# Antibody Fv edits against a Bacillales helix-turn-helix transcriptional regulator

Target sequence: MKNEALITARKNNGLTQEKLALKLEYSKATVSNWENGYSNPSLSDAFKVSEILNEDINVLFSDLKVQVQCTSSFLSNSEAI

Starting Fv sequence: VH: EVQLVESGGGLVQPGGSLRLSCAASGFTLSSRSMHWVRQAPGKGLEWVSAILMFTGSTYYADSVKGRFTISRDNSKNTLYLQMNSLRAEDTAVYYCARFMSDYFTRSRGLDVWGQGTLVTVSS VL: DIQMTQSPSSLSASVGDRVTITCQASQDIRKYLNWYQQKPGKAPKLLIYDASKLQTGVPSRFSGSGSGTDFTFTISSLQPEDIATYYCQQSNNYPFTFGQGTKVEIK

Here is the predicted structure of the unmutated complex.
């Protein structure tokens, strides 16, 4: 199933898949696989995408909503270490 | 006390270069996205550039793209704007500003501003 | 780029008057519009973020509303210290963009 929210947000930011991948330091194929539903980003990568696209992570990756709420403390703790 | 202090402004000839600094205190610079905003004399505010807190990704206004480079030095808690190939229309007060968003807060305002530093580009 | 148009460009009002400034975006920016106050010779100060949220320490006479493309900033009872230029700014998409400003003066 295509991730239309991710595709729309990327296009609204004027980014090709390649330009988004470059900002993330990943391949175009990785971004393409996320958009086409062939793979899911890690939680860390989802936060990076959310920041780059200036969009709520829950809008971009609705399937991660419960995990994001549970792991927000995780990102804070990781930075504290 | 959260504070931003710009420096490095001055008079420069067209085609010249300057590097602006923005020293942050009271917070860790890398914990927030940071922005540059400028204001030409008697004119309105113009957004210039941003560096994002988590990724370090950068964005630029079209008017400065290719000429200006935003960067930060986390060990000095300092934001920079390298300005090359300066033009008369770059004459402005340059402000650094802090973005409200962090890992937990998604609010999108610029909540802390420095006092500004004047850049004058003139023959 | 998203163009932001403020109205009016300037206004003059008496102490105690209700002042309204509008801001229109060239495309849908949802709620991601901020309002700043800039007094002469000073840096801008954030008053309202995300269309309607009052920044800490900002007097309650300041308010904001709107979503989509049409936004309103209101000073319910103008005070002498409110002489300033007010700017709207969208933060929905990079590049962020400001309105041209509204100069508010006391009669």
């Amino acid at each position: 199933m295509k991730n239309e929210a991710l595709i729309t947000a990327r296009k609204n930011n004027g980014l090709t898949q390649e330009k988004l991948a470059l900002k993330l330091e990943y391949s175009k194929a990785t971004v393409s696989n996320w958009e086409n539903g062939y793979s899911n980003p890690s939680l860390s990568d989802a936060f990076k995408v959310s920041e780059i696209l200036n969009e709520d992570i829950n809008v971009l990756f609705s399937d991660l909503k419960v995990q994001v709420q549970c792991t927000s403390s995780f990102l804070s703790n990781s930075e504290a270490i | 006390e959260v504070q931003l202090v710009e420096s490095g402004g001055g008079l420069v000839q067209p085609g010249g270069s300057l590097r602006l600094s923005c020293a942050a205190s009271g917070f860790t610079l890398s914990s927030r996205s940071m922005h540059w905003v400028r204001q030409a004399p008697g004119k309105g505010l113009e957004w210039v550039s941003a560096i994002l807190m988590f990724t370090g990704s950068t964005y630029y206004a079209d008017s400065v793209k290719g000429r200006f480079t935003i960067s930060r030095d986390n060990s000095k808690n300092t934001l920079y704007l390298q300005m090359n190939s300066l033009r008369a229309e770059d004459t402005a007060v340059y402000y650094c500003a802090r973005f409200m968003s962090d890992y937990f807060t998604r609010s999108r305002g610029l909540d802390v501003w420095g006092q500004g530093t004047l850049v004058t580009v003139s023959s | 780029d998203i163009q932001m148009t403020q109205s009016p460009s300037s206004l003059s009002a008496s102490v105690g008057d209700r002042v309204t400034i509008t801001c229109q975006a060239s495309q849908d920016i949802r709620k991601y519009l901020n309002w700043y106050q800039q007094k002469p010779g000073k840096a801008p100060k954030l008053l309202i973020y995300d269309a309607s949220k009052l920044q800490t320490g900002v007097p309650s006479r300041f308010s904001g509303s709107g979503s989509g493309t049409d936004f309103t900033f209101t000073i319910s009872s103008l005070q002498p210290e409110d002489i300033a230029t007010y700017y709207c700014q969208q933060s929905n998409n990079y590049p962020f963009t400001f309105g041209q400003g509204t100069k508010v003066e006391i009669k």

The site comprised target N12, N13, K23, F47, K48, S50, E51, I52, L53 and S72 in helices, and G14, N54, E55 and D56 in loops. Numbering is sequential along each chain, including the antibody chains. All structures and binding effects described here were predicted by a model, and none was measured.

Each round applied edits to the template, the best design up to that point. The starting Fv could not be placed on the target with confidence.

## The heavy-chain loops and CDR-L1

In round 1, heavy-chain L52T+R108T came out behind in the prediction. The edits put threonine in place of a CDR-H2 leucine and a CDR-H3 arginine. Neither design had a reliable pose, so contacts could not explain the difference.

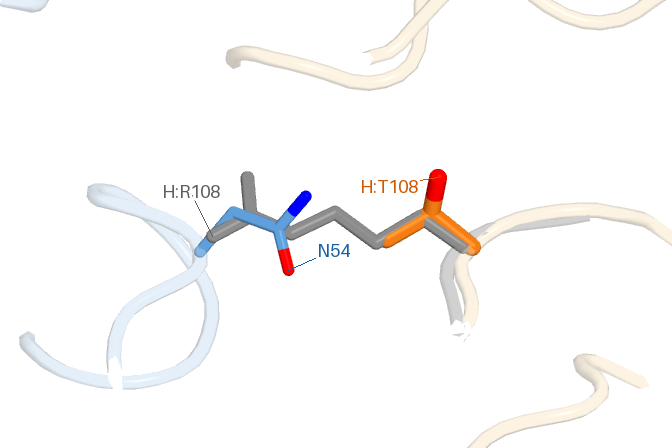
Heavy-chain R108T near target N54, with the old binder laid onto the new pose; old side chains are gray, new ones orange and target residues blue. Here and below, any dashes link polar atoms that lie close in one sampled model; the discussion ignores those that don't recur across predictions.

Round 2, heavy-chain Y103H + light-chain R30A, was disfavored by the calculation. It placed a smaller ring in CDR-H3 and removed a positive charge from CDR-L1. The placement stayed uncertain, leaving no contacts to interpret.

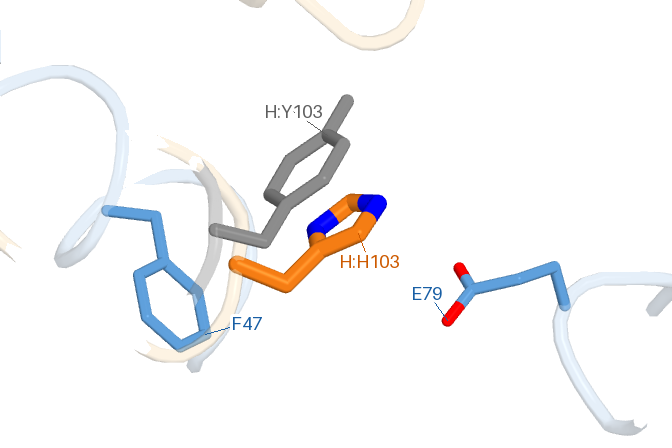
Heavy-chain Y103H with target F47 and E79.

Heavy-chain F54L, in round 3, came out ahead in the prediction and became the template. The Fv now had a well-defined pose, with this CDR-H2 leucine against target F47 and K48 and its backbone hydrogen-bonded to target E51. Leucine may have fitted the helix surface more easily than a rigid aromatic ring while remaining hydrophobic.

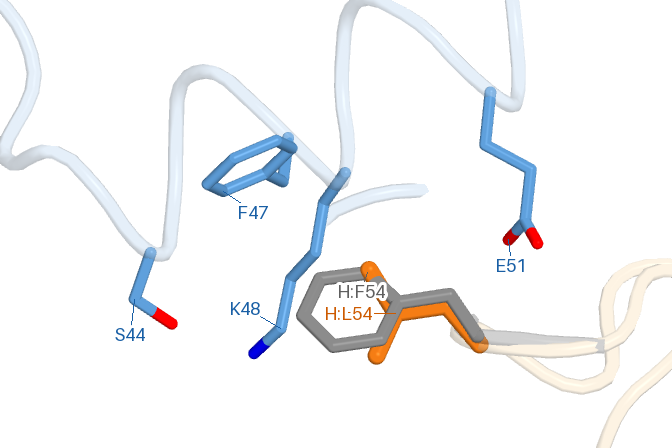
Heavy-chain F54L with target S44, F47, K48 and E51.

The calculation strongly disfavored round 4, heavy-chain Y103L + light-chain R30A. In the template, Y103 lay against target F47 and R30 formed a salt bridge with target E55. The variant no longer had a dependable pose, and the two edits could not be judged separately.

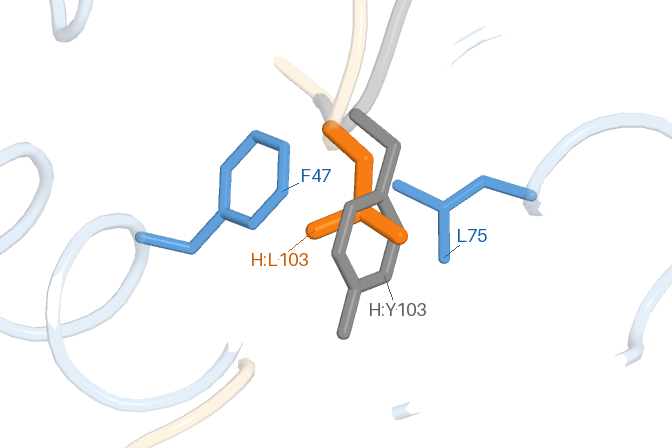
Heavy-chain Y103L with target F47 and L75.

Round 5 paired heavy-chain L54N + light-chain R30Y and came out far behind in the prediction. A polar amide replaced the leucine at target F47 and K48, and an uncharged ring replaced the arginine at target E55. Either edit could have caused the accompanying loss of a defined pose.

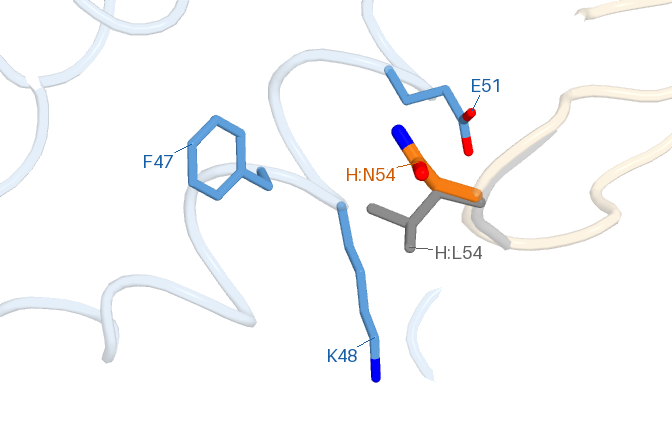
Heavy-chain L54N, laid onto the earlier design's pose, with target F47, K48 and E51.

In round 6, heavy-chain R108N was strongly disfavored. The arginine had rested against target N54, hydrogen-bonded to its backbone and formed a salt bridge with target E55. With asparagine, the placement became uncertain, suggesting that the length and charge of arginine helped anchor the Fv at this target loop.

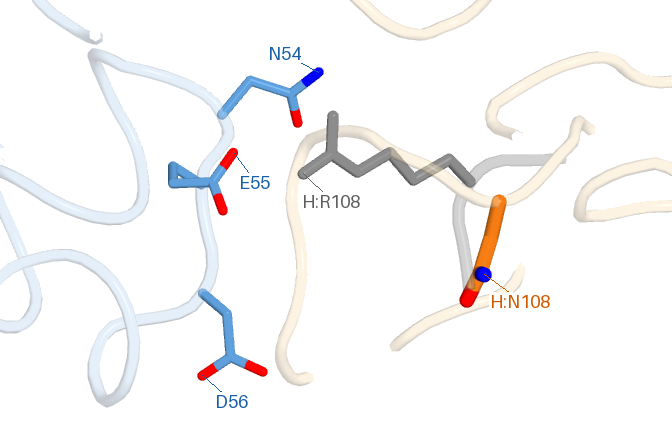
Heavy-chain R108N, laid onto the earlier design's pose, with target N54, E55 and D56.

## The heavy chain along the target helix at F47 to I52

Round 7, heavy-chain S57L+Y103L, was favored by the calculation, and both edits were carried forward. In CDR-H2, S57 had hydrogen-bonded to target K23, whereas L57 made nonpolar contact with K23 and I52. L103 kept the contact with target F47 and also reached I81.

The pose shifted, bringing heavy-chain F104 against target F47 and R106 against target E55, while heavy-chain Y59 lost its contacts with target K23 and I52. Added hydrophobic contact was a plausible reason for the gain, though neither edit was isolated. Since L103 was tolerated here, R30A became the likelier cause of the setback in round 4.

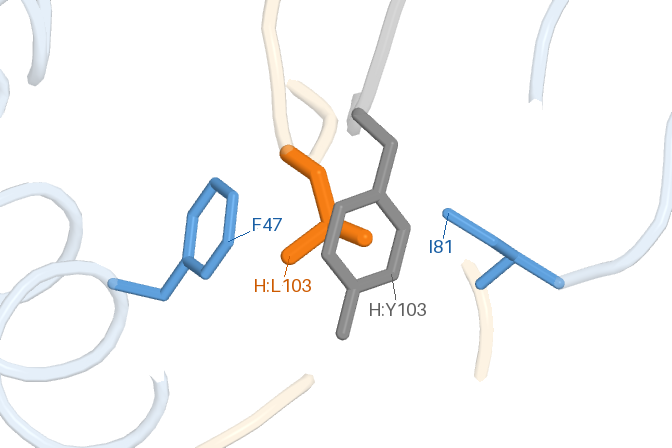
Heavy-chain Y103L with target F47 and I81.

Heavy-chain T55S came out behind in round 8. Serine preserved the backbone and side-chain hydrogen bonds from CDR-H2 to target E51 but lost threonine's contacts with target K48 and I52. The missing methyl group probably left that surface less well filled.

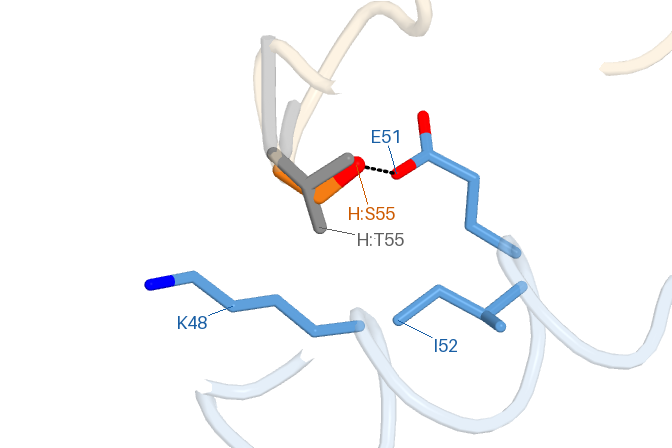
Heavy-chain T55S with target K48, E51 and I52.

In round 9, heavy-chain M53A came out far ahead in the prediction and entered the template. Both methionine and alanine met the target only through a backbone hydrogen bond to E51. Elsewhere, heavy-chain R106 gained contact with target S50, and F104 left target F47 and L75. These changes did not clearly explain so large a gain, although a smaller side chain may have let CDR-H2 settle more easily.

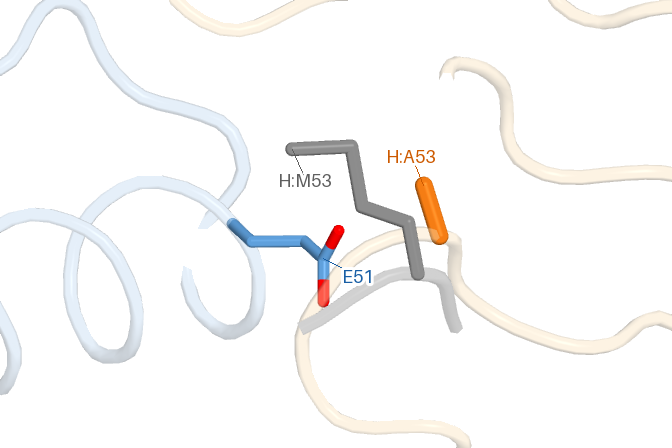
Heavy-chain M53A with target E51.

Round 10 applied heavy-chain T55S to the new template, where it was strongly disfavored. Again the hydrogen bonds to target E51 survived and the contacts with K48 and I52 did not. Heavy-chain L54 also left target K48, and heavy-chain S101 and R106 lost their hydrogen bonds to target N54 and S50, respectively. The methyl group thus appeared to support contacts beyond its own.

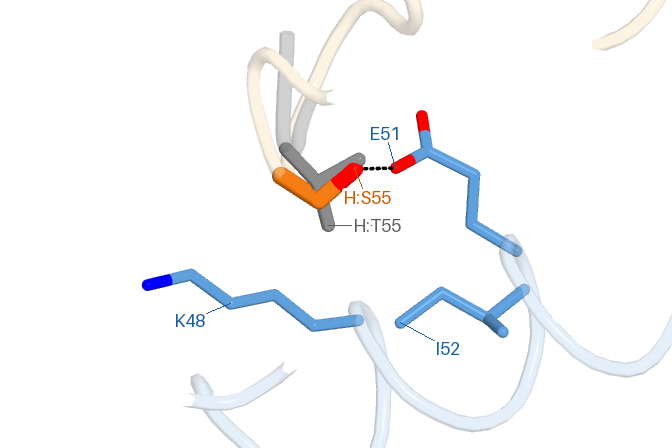
Heavy-chain T55S with target K48, E51 and I52.

## CDR-L1, CDR-L2 and CDR-H3 around target N54 and E55

The calculation disfavored light-chain Y32R+S52T in round 11. Y32 in CDR-L1 had only grazed target E55, whereas R32 formed a salt bridge with it and hydrogen-bonded to the backbone of target N54. Position 52 in CDR-L2 made no lasting contact with either side chain. Meanwhile, heavy-chain R108 lost its E55 salt bridge and S101 its N54 hydrogen bond, so the new arginine may have displaced existing partners.

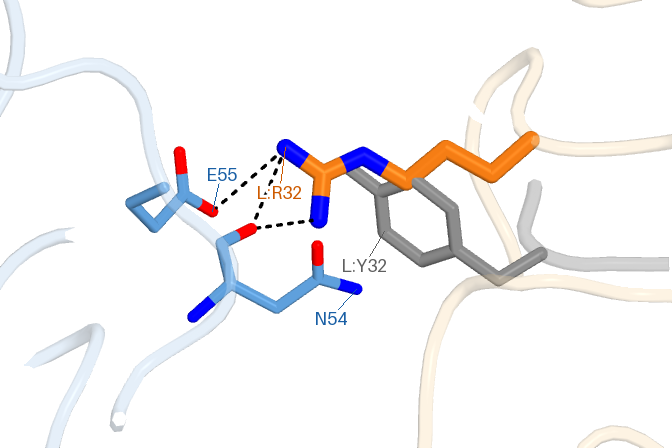
Light-chain Y32R with target N54 and E55.

Light-chain Y32R alone, in round 12, came out far behind in the prediction. R32 made the same new interactions, but the pose moved and heavy-chain S101 and R108 lost hydrogen bonds to target N54. This loop already engaged several arginines, and another probably competed with them. The contacts did not show why the penalty had been smaller with S52T present.

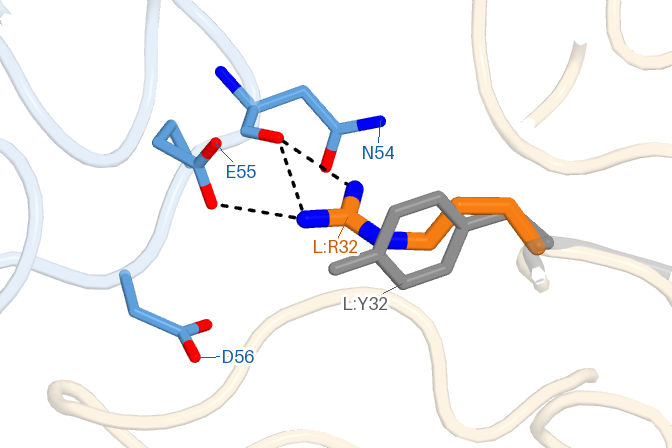
Light-chain Y32R with target N54, E55 and D56, the old binder laid onto the new pose.

Round 13 returned to heavy-chain R108N, which was disfavored. Asparagine only brushed target N54, giving up the hydrogen bond to its backbone and the salt bridge to E55. Light-chain Y32 gained a hydrogen bond to target E55, but heavy-chain R106 lost target S50. Unlike in round 6, a pose persisted, perhaps because the rest of the interface now offered more support.

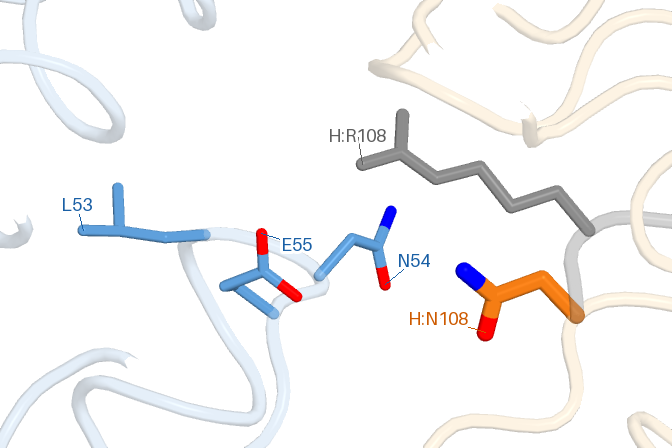
Heavy-chain R108N with target L53, N54 and E55.

Heavy-chain R106V, in round 14, was strongly disfavored by the calculation. This CDR-H3 arginine had stretched across target S50, E51, N54 and E55 and hydrogen-bonded to S50. Valine retained only the N54 and E55 contacts. Its short, nonpolar side chain was apparently unable to span this polar, acidic surface.

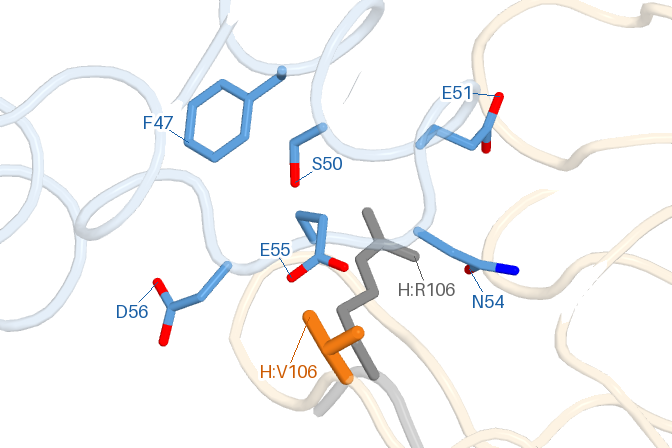
Heavy-chain R106V with target F47, S50, E51, N54, E55 and D56.

## Heavy-chain position 55 and the surrounding interface

In round 15, heavy-chain T55A came out far behind. Alanine kept the backbone hydrogen bond to target E51 and the contact with I52, but lost the side-chain hydrogen bond and the K48 contact. The pose shifted, and heavy-chain S101 and R106 again lost hydrogen bonds. Together with the serine results, this suggested that the site used both the hydroxyl and the methyl group of threonine.

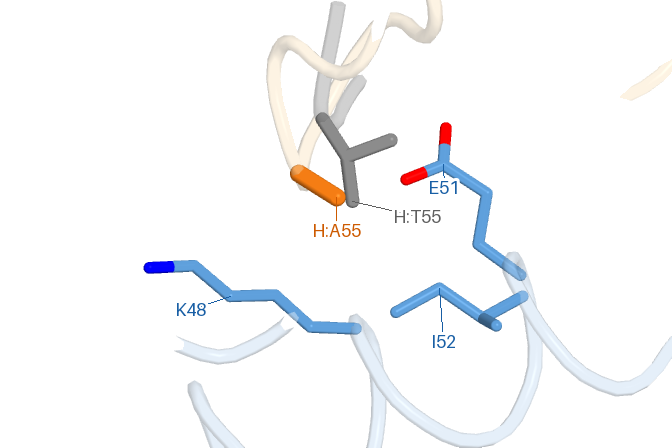
Heavy-chain T55A with target K48, E51 and I52.

The calculation strongly disfavored round 16, heavy-chain T55S+R108N. S55 lacked the contacts with target K48 and I52, while N108 hardly reached target N54 and made no salt bridge. Light-chain N93 also lost its hydrogen bond to the backbone of target N12. Each edit had been disfavored alone, and combining them brought no rescue.

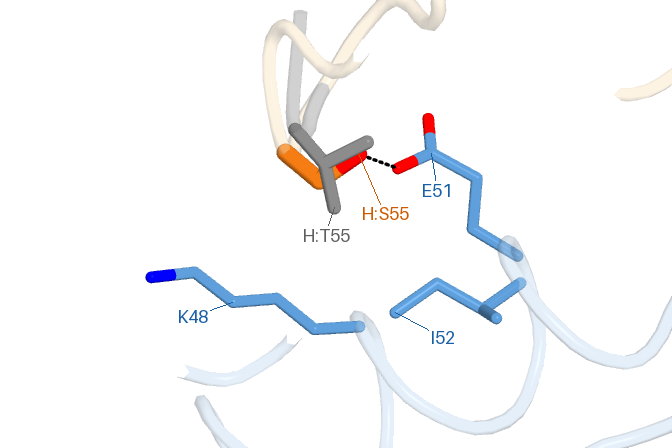
Heavy-chain T55S with target K48, E51 and I52.

Round 17, heavy-chain T55S + light-chain Y32R, came out far behind in the prediction. In a shifted pose, S55 held target E51 and I52 but not K48, and R32 again engaged target N54 and E55. Heavy-chain R106 gained a backbone hydrogen bond to target D56 but lost its bond to S50, and S101 lost its bond to target N54. The new polar contacts evidently did not offset the losses.

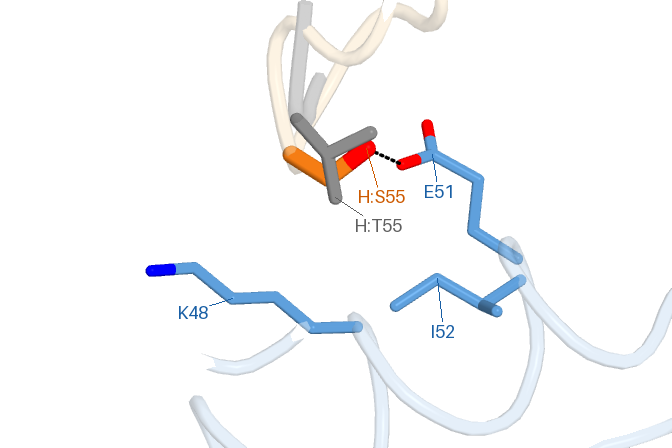
Heavy-chain T55S with target K48, E51 and I52.

## The interface as a whole

The best design was the template from round 9, carrying heavy-chain M53A+F54L+S57L+Y103L and the original light chain. It came out far ahead of the start in the prediction, with a confidently modelled interface.

Final Fv sequence: VH: EVQLVESGGGLVQPGGSLRLSCAASGFTLSSRSMHWVRQAPGKGLEWVSAILALTGLTYYADSVKGRFTISRDNSKNTLYLQMNSLRAEDTAVYYCARFMSDLFTRSRGLDVWGQGTLVTVSS VL: DIQMTQSPSSLSASVGDRVTITCQASQDIRKYLNWYQQKPGKAPKLLIYDASKLQTGVPSRFSGSGSGTDFTFTISSLQPEDIATYYCQQSNNYPFTFGQGTKVEIK

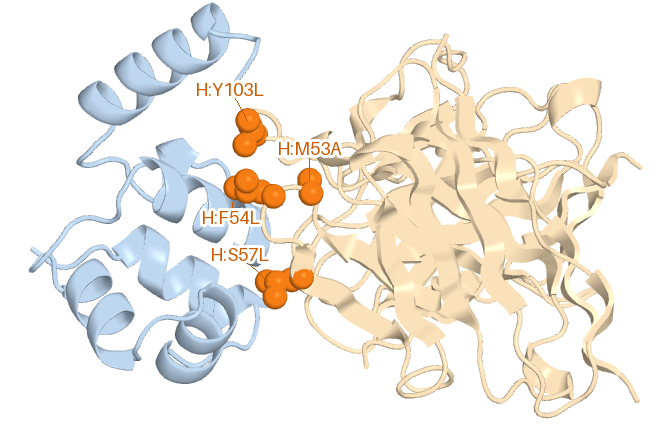
The final complex, with the target pale blue, the binder pale orange and side chains that differ from the start as orange spheres.

Along the target helix, the predictions favored a CDR-H2 that combined nonpolar contact with hydrogen bonds to E51, made by the backbone of heavy-chain positions 53 to 55. They preferred a small alanine at 53, leucine at 54 against target F47 and K48, and threonine at 55 to meet target K48, E51 and I52. Heavy-chain L57 covered target K23 and I52, and L103 covered F47, though these leucines were favored only as a pair.

From target S50 to E55, the predictions favored long, positively charged side chains at heavy-chain 106 and 108, with the hydrogen bond from heavy-chain S101 to target N54 intact. Light-chain R30 also formed a salt bridge with E55 and appeared worth keeping, although it was never edited alone. The calculation argued against trimming heavy-chain T55, shortening either CDR-H3 arginine, or adding an arginine at light-chain 32, where a new salt bridge came at the expense of existing contacts.